Fitting a nanobody to a Clostridium DUF1617 protein

How does a binder cover a surface where oily side chains sit beside charged ones? This site on a DUF1617 family protein from Clostridium mixes both kinds across helices and loops. Burying nonpolar groups is generally favorable, but taking water away from a charge is costly unless a partner replaces it. The structures and binding effects described here are computed predictions, and experiments might show something different.

Target sequence: MKITNRELQSKVQVLGMLSNKQLPVKVSYAIAKNINSINKELKIFETEKMKIIKEYAIKDEHGEPKIKDNKFVFIEGKEEECDKKYNELLDIEVDLDVRGINIDELLNSNVNFTPGELMELDFMILE

Starting nanobody: DVQLVESGGGLVQPGGSLRLSCAASGFINLLFQMGWFRQAPGKEREFIGAINLLIEETFYAVSVKGRFTISRDNSKNTLYLQMNSLRPEDTAVYYCAAGFRFSVPESGFDYWGQGTLVTVSS

Predicted complex (target, then binder):
Amino acid sequence: MKITNRELQSKVQVLGMLSNKQLPVKVSYAIAKNINSINKELKIFETEKMKIIKEYAIKDEHGEPKIKDNKFVFIEGKEEECDKKYNELLDIEVDLDVRGINIDELLNSNVNFTPGELMELDFMILE
Amino acid sequence: DVQLVESGGGLVQPGGSLRLSCAASGFINLLFQMGWFRQAPGKEREFIGAINLLIEETFYAVSVKGRFTISRDNSKNTLYLQMNSLRPEDTAVYYCAAGFRFSVPESGFDYWGQGTLVTVSS
Repeated sequence: MKITNRELQSKVQVLGMLSNKQLPVKVSYAIAKNINSINKELKIFETEKMKIIKEYAIKDEHGEPKIKDNKFVFIEGKEEECDKKYNELLDIEVDLDVRGINIDELLNSNVNFTPGELMELDFMILE
Repeated sequence: DVQLVESGGGLVQPGGSLRLSCAASGFINLLFQMGWFRQAPGKEREFIGAINLLIEETFYAVSVKGRFTISRDNSKNTLYLQMNSLRPEDTAVYYCAAGFRFSVPESGFDYWGQGTLVTVSS
């Protein structure tokens, strides 16, 4: 499926929280496979994000991006340019190989889902 | 759920070294980041450093850069903080933290340990 880096971040967080539930083996396996696929794409995203940060951050005395008050310190006047590149990276679409499950496998579980959890799982439901 | 347990705090003289450990347990396969914070009495919690677990890059606050090193042991799910050249201003309760989303230096730490006290005094 086609999905943006922006969308991937929300899905991995929800799938991570769902992995704490006692789910049927097939559902749990599909969730784990999809998390691994998403993390592979997010590793590329985080690598490119760090290149952008390193381009626009002021360097400390060790040549590394300066962090002050829990924030990267950016070159004055370059913040808008940095934000533009970061949003371009977020909006890049990737091809995600999704392991699907049948809705019956989910409905036969004894696990209760919130509406929000069900919405985040929809991308991997067949049928 | 994720549980974080710090250890290794204690009393050390200025110029000394100390190594903190943070044992992570529970559902840890999906952690994107782990890091260290500290809080001195009457002060706000201060970011020390973190590791992005996806790309294995470390980041440090300017106040500790060059003196503190973050490392980890994947086989034991343990994060370490090696603190060298310790100063009285490093005295604080040190907290391990972890999250499902990399957001250093931004917020995004979902789990916190109980803390371990480090005192740097003559």

Residues are numbered sequentially along each chain, without an antibody numbering scheme. Each step mutates the parent, meaning the best nanobody so far, in its binding loops CDR1, CDR2 or CDR3.

Q: In CDR1, F32 rests against target V12 and L42. What does F32L do?

A: Predicted affinity is about the same, and the parent stays. Leucine only grazes target L42, while binder D1 replaces F27 in contacting target N20. The aromatic ring seems dispensable.

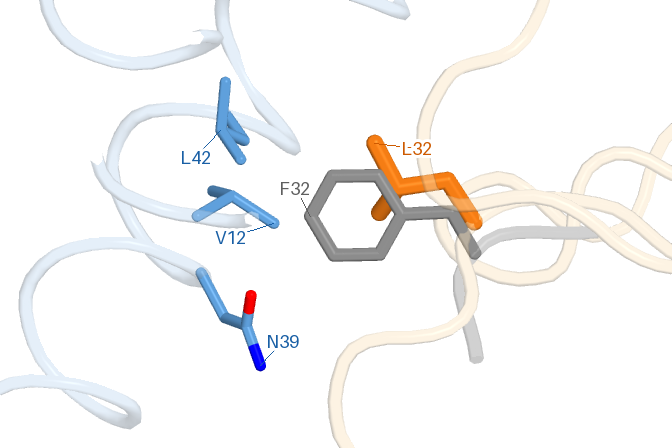
F32L near target V12, N39 and L42, with the old side chain gray, the new one orange and target residues blue. Throughout, dashed lines are the polar contacts of just the one model drawn; the description keeps to bonds found in a majority of the models.

Q: L54 in CDR2 contacts target N39 and L42, and P105 in CDR3 contacts target N70 and F72. How do L54D and P105W fare together?

A: The modelled interaction gets weaker, and no reliable pose emerges. A charge beside target L42 or the bulk of tryptophan could be responsible.

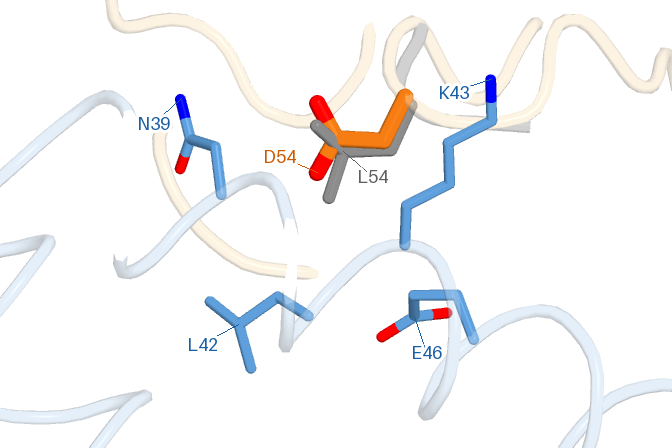
L54D overlaid on the parent's pose, with target N39, L42, K43 and E46.

Q: In CDR2, N52 hydrogen-bonds to target E46, and L54 lies against target N39 and L42. What follows from N52D with L54I?

A: Predicted affinity is lower, and the pose is uncertain. Aspartate may repel target E46, or isoleucine's different branching may fit poorly.

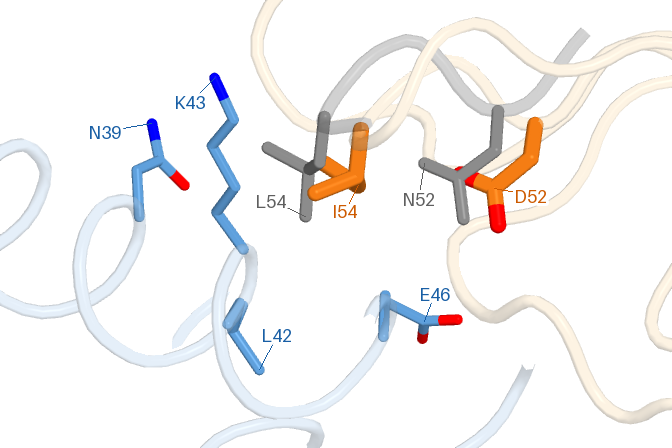
L54I and N52D with target N39, L42, K43 and E46.

Q: Binder I55 touches target K43, E46 and T47. What if I55Y accompanies N52D, which again changes the partner of target E46?

A: The modelled interaction weakens. With no dependable structure, crowding by tyrosine and charge repulsion remain only possibilities.

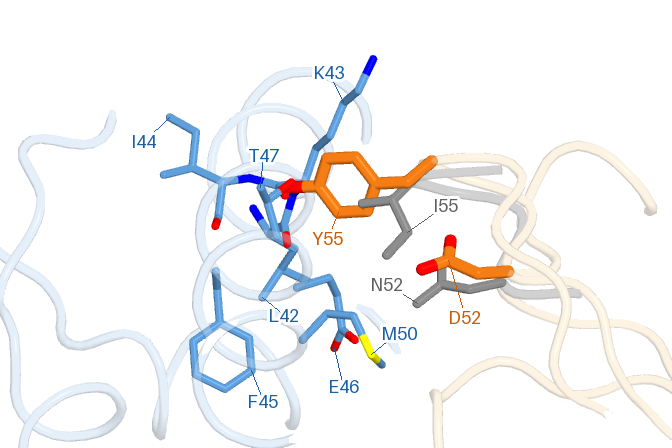
I55Y and N52D overlaid on the parent's pose, near target K43, E46, T47 and M50.

Q: Binder I55 meets target K43, E46 and T47, binder F59 covers target M50 and F72, and binder R101 grazes target Q9 and Q13. What comes of I55L, F59S and R101N?

A: The trio has lower predicted affinity and cannot be placed with confidence. Serine would give up much of F59's nonpolar surface, though this step does not isolate that effect.

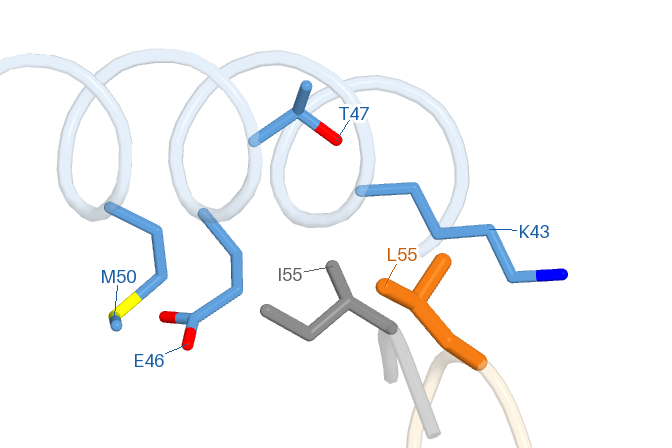
I55L with target K43, E46, T47 and M50.

Q: In CDR2, E57 forms a salt bridge with target K54, and F59 sits on target M50 and F72. What happens with E57D and F59V?

A: The modelled interaction gets weaker, with the pose unresolved. Both side chains become shorter, so either may fall short of its partners.

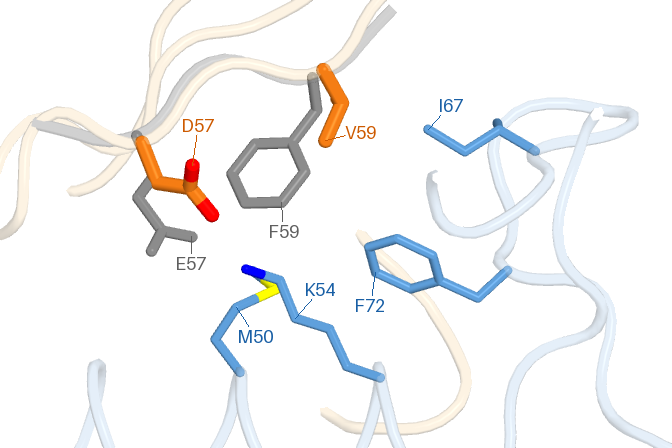
F59V and E57D with target M50, K54, I67 and F72.

Q: F27 in CDR1 touches target N20, while binder I55 touches target K43, E46 and T47. How does F27A with I55Y compare?

A: Predicted affinity is lower, and no trustworthy pose results. Both variants carrying I55Y lose ground, hinting that tyrosine is too large, but each has another mutation.

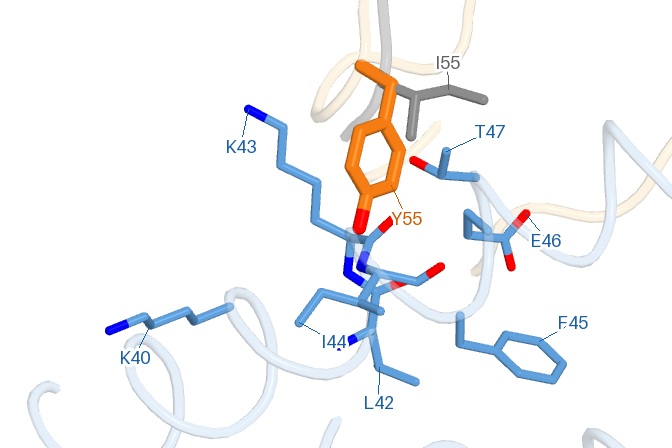
I55Y overlaid on the parent's pose, near target K43, E46 and T47.

Q: Binder L54 contacts target N39 and L42, binder E57 pairs with target K54, and binder P105 meets target N70 and F72. What do L54Y, E57L and P105L do?

A: They weaken the modelled interaction and leave its geometry in doubt. Leucine cannot form the salt bridge, and the two enlarged side chains may add strain.

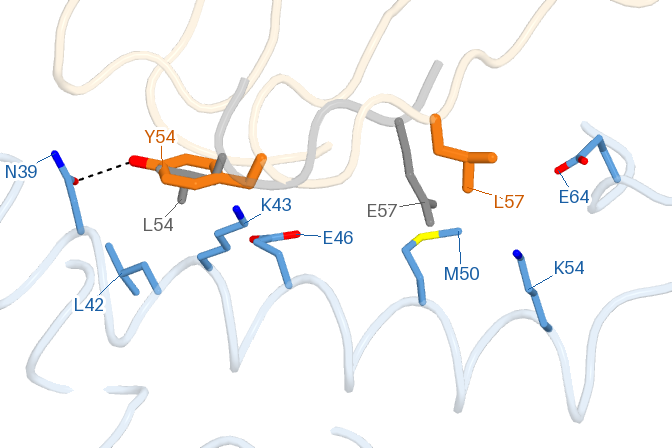
L54Y and E57L near target N39, L42, M50 and K54.

Q: The parent is still the starting nanobody, whose L30 in CDR1 lies against target G16 and I35. What does L30V do?

A: Predicted affinity is higher, and L30V is carried forward. Valine settles against target V12 and G16, and binder V104 gains contact with target I53. The shorter side chain may let the loop sit more comfortably on the helix.

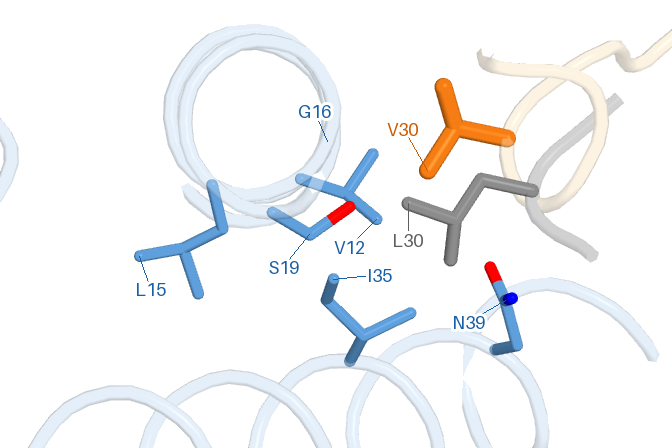
L30V near target V12, G16 and I35.

Q: F100 in CDR3 leans on target Q13. What is the effect of F100D?

A: The modelled interaction gets much weaker. Aspartate finds no lasting partner, the nanobody shifts, and binder F32 leaves target V12 and L42 for E46. This lone mutation suggests that a ring lying against glutamine helps hold the pose, so a polar target residue need not call for a charged partner.

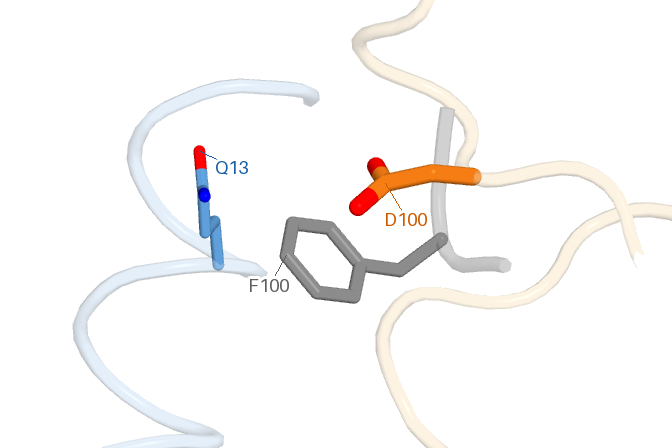
F100D with target Q13.

Q: Binder N52 hydrogen-bonds to target E46, and E106 in CDR3 only brushes target K71. What happens with N52D and E106L?

A: The modelled interaction gets stronger, and both mutations enter the parent. L106 nestles against target I67, N70 and F72, with a backbone hydrogen bond to N70. D52 sits close to the like charge of target E46, so the leucine's new contacts plausibly outweigh an electrostatic cost.

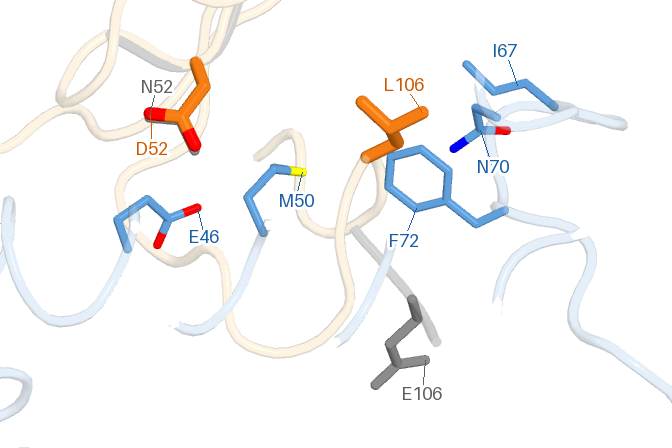
E106L and N52D with target E46, I67, N70 and F72, the old binder overlaid on the new pose.

Q: Binder F32 contacts target V12 and L42, binder D52 faces target E46, and binder P105 now rests on target I53 and F72. How do F32T, D52N and P105A fare?

A: Predicted affinity is much higher, and this becomes the parent. N52 regains its hydrogen bond to target E46, which T32 also touches, while A105 only grazes target N70. Framework residues R45 and F47 gain backbone hydrogen bonds to target N70, as binder L106 loses its own and its contact with target I67. Relief of repulsion probably helps, but the three mutations share the credit.

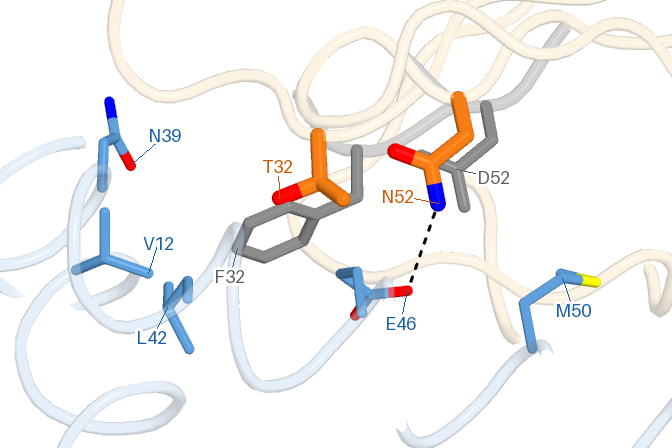
F32T and D52N near target V12, L42 and E46.

Q: Binder F59 lies on target M50, and V104 in CDR3 fits against target I67, K71 and F72. What follows from F59Y and V104A?

A: The result is a much weaker modelled interaction. Y59 touches target M50 and F72, but A104 makes only glancing contacts. Lost packing at 104 is a likely cause, although tyrosine's hydroxyl could also be costly.

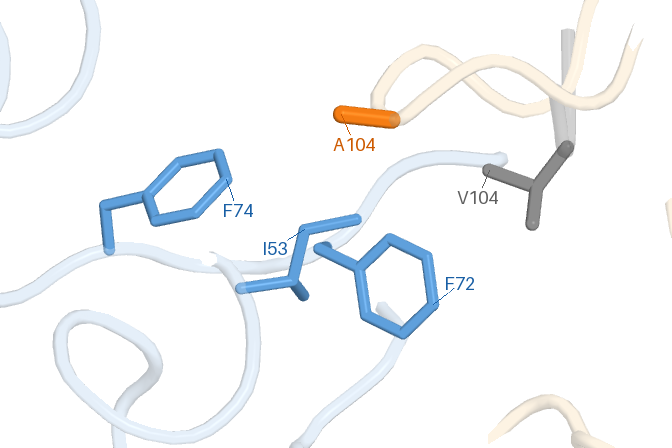
V104A with target I53, F72 and F74, the old binder overlaid on the new pose.

Q: Binder N52 hydrogen-bonds to target E46, and binder A105 skims target N70. What do N52A and A105G do?

A: They lower predicted affinity. The hydrogen bond disappears, binder T32 loses target E46, and binder F27 loses target G16. G105 still skims target N70, so the missing bond is the simpler explanation, though glycine may also loosen CDR3.

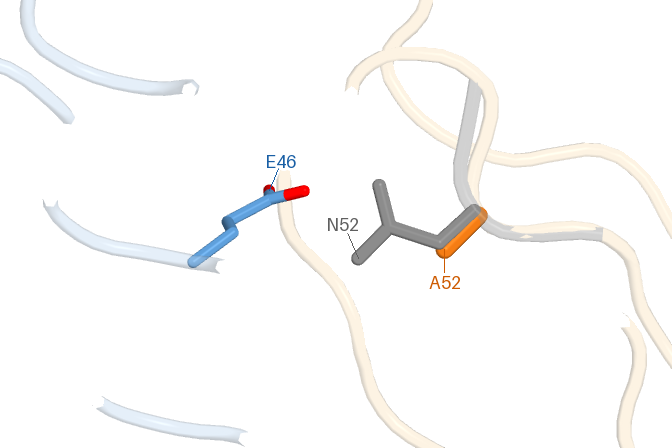
N52A with target E46.

Q: Binder F27 now covers target G16, S19 and I35, binder N52 bonds to target E46, and binder V104 meets target I67, K71 and F72. What comes of F27N, N52Y and V104I?

A: Predicted affinity is far lower. N27 hydrogen-bonds to target S19, Y52 lies against target E46 and M50 without the old bond, and I104 trades target F72 for N70. Binder N29, V30 and T32 also lose contacts. The new interactions apparently cannot replace the old, though no single mutation can be blamed.

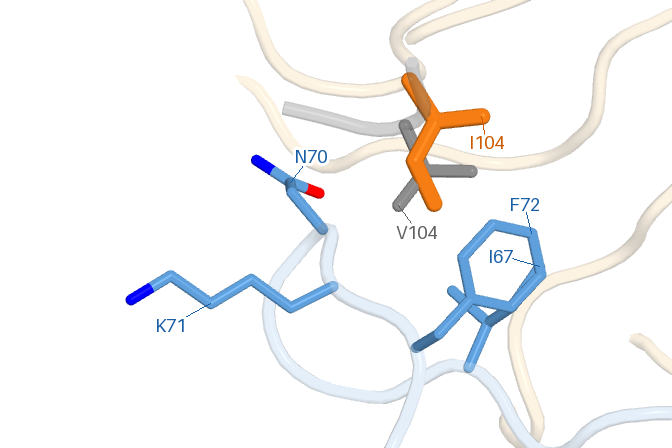
V104I with target I67, N70, K71 and F72.

Q: Binder F59 and F102 both touch target M50, and F102 also contacts target F72 and makes a backbone hydrogen bond to target K49. Binder A105 grazes target N70. How do F59V, F102T and A105K fare?

A: The modelled interaction gets much weaker, with no credible pose. Removing both rings from around target M50 may undo a hydrophobic cluster, and lysine adds positive charge near a loop that already carries lysines.

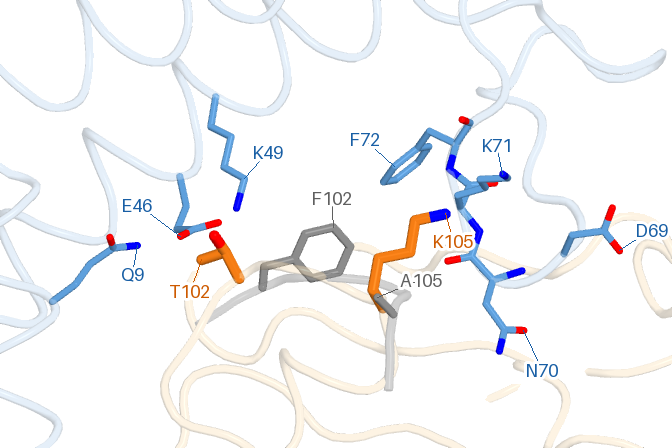
F102T and A105K overlaid on the parent's pose, near target K49, N70, K71 and F72.

The best design comes from the twelfth step. It carries L30V, F32T, P105A and E106L, with asparagine restored at 52. Its predicted affinity is much higher than the starting nanobody's, and its interface is modelled with confidence.

Final nanobody: DVQLVESGGGLVQPGGSLRLSCAASGFINVLTQMGWFRQAPGKEREFIGAINLLIEETFYAVSVKGRFTISRDNSKNTLYLQMNSLRPEDTAVYYCAAGFRFSVALSGFDYWGQGTLVTVSS

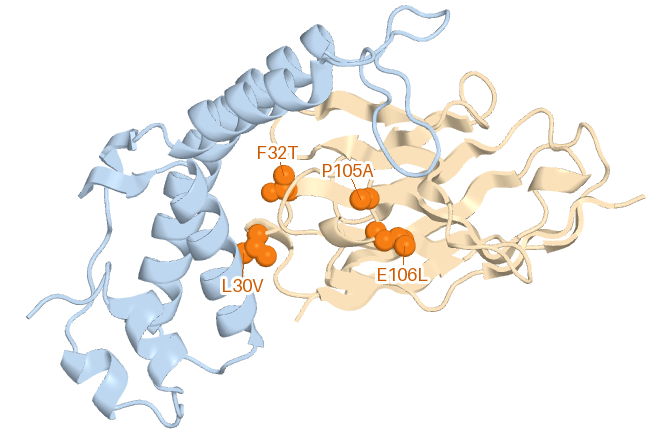
The whole final complex, with the target pale blue, the binder pale orange and side chains that differ from the start as orange spheres.

For this target, the predictions favor well-sized nonpolar side chains with polar partners for the charges. The clearest evidence, from single mutations, favors valine over leucine at binder position 30 and phenylalanine over aspartate at 100. Combined mutations support keeping binder F59 and F102 around target M50, and V104 against target I67 and F72. Less directly, they support binder F27, L54 and I55 along the helices.

Among polar contacts, the predictions favor a neutral hydrogen-bond donor, N52, facing target E46, and binder E57 reaching target K54, with the framework bonding to target N70. Binder positions 32 and 105 accept small residues, and 106 accepts leucine. The changes to avoid, mostly judged in combination, are acids at 54 or 100, tyrosine at 55, bulky residues at 105, resizing V104, and stripping the aromatic rings from around target M50.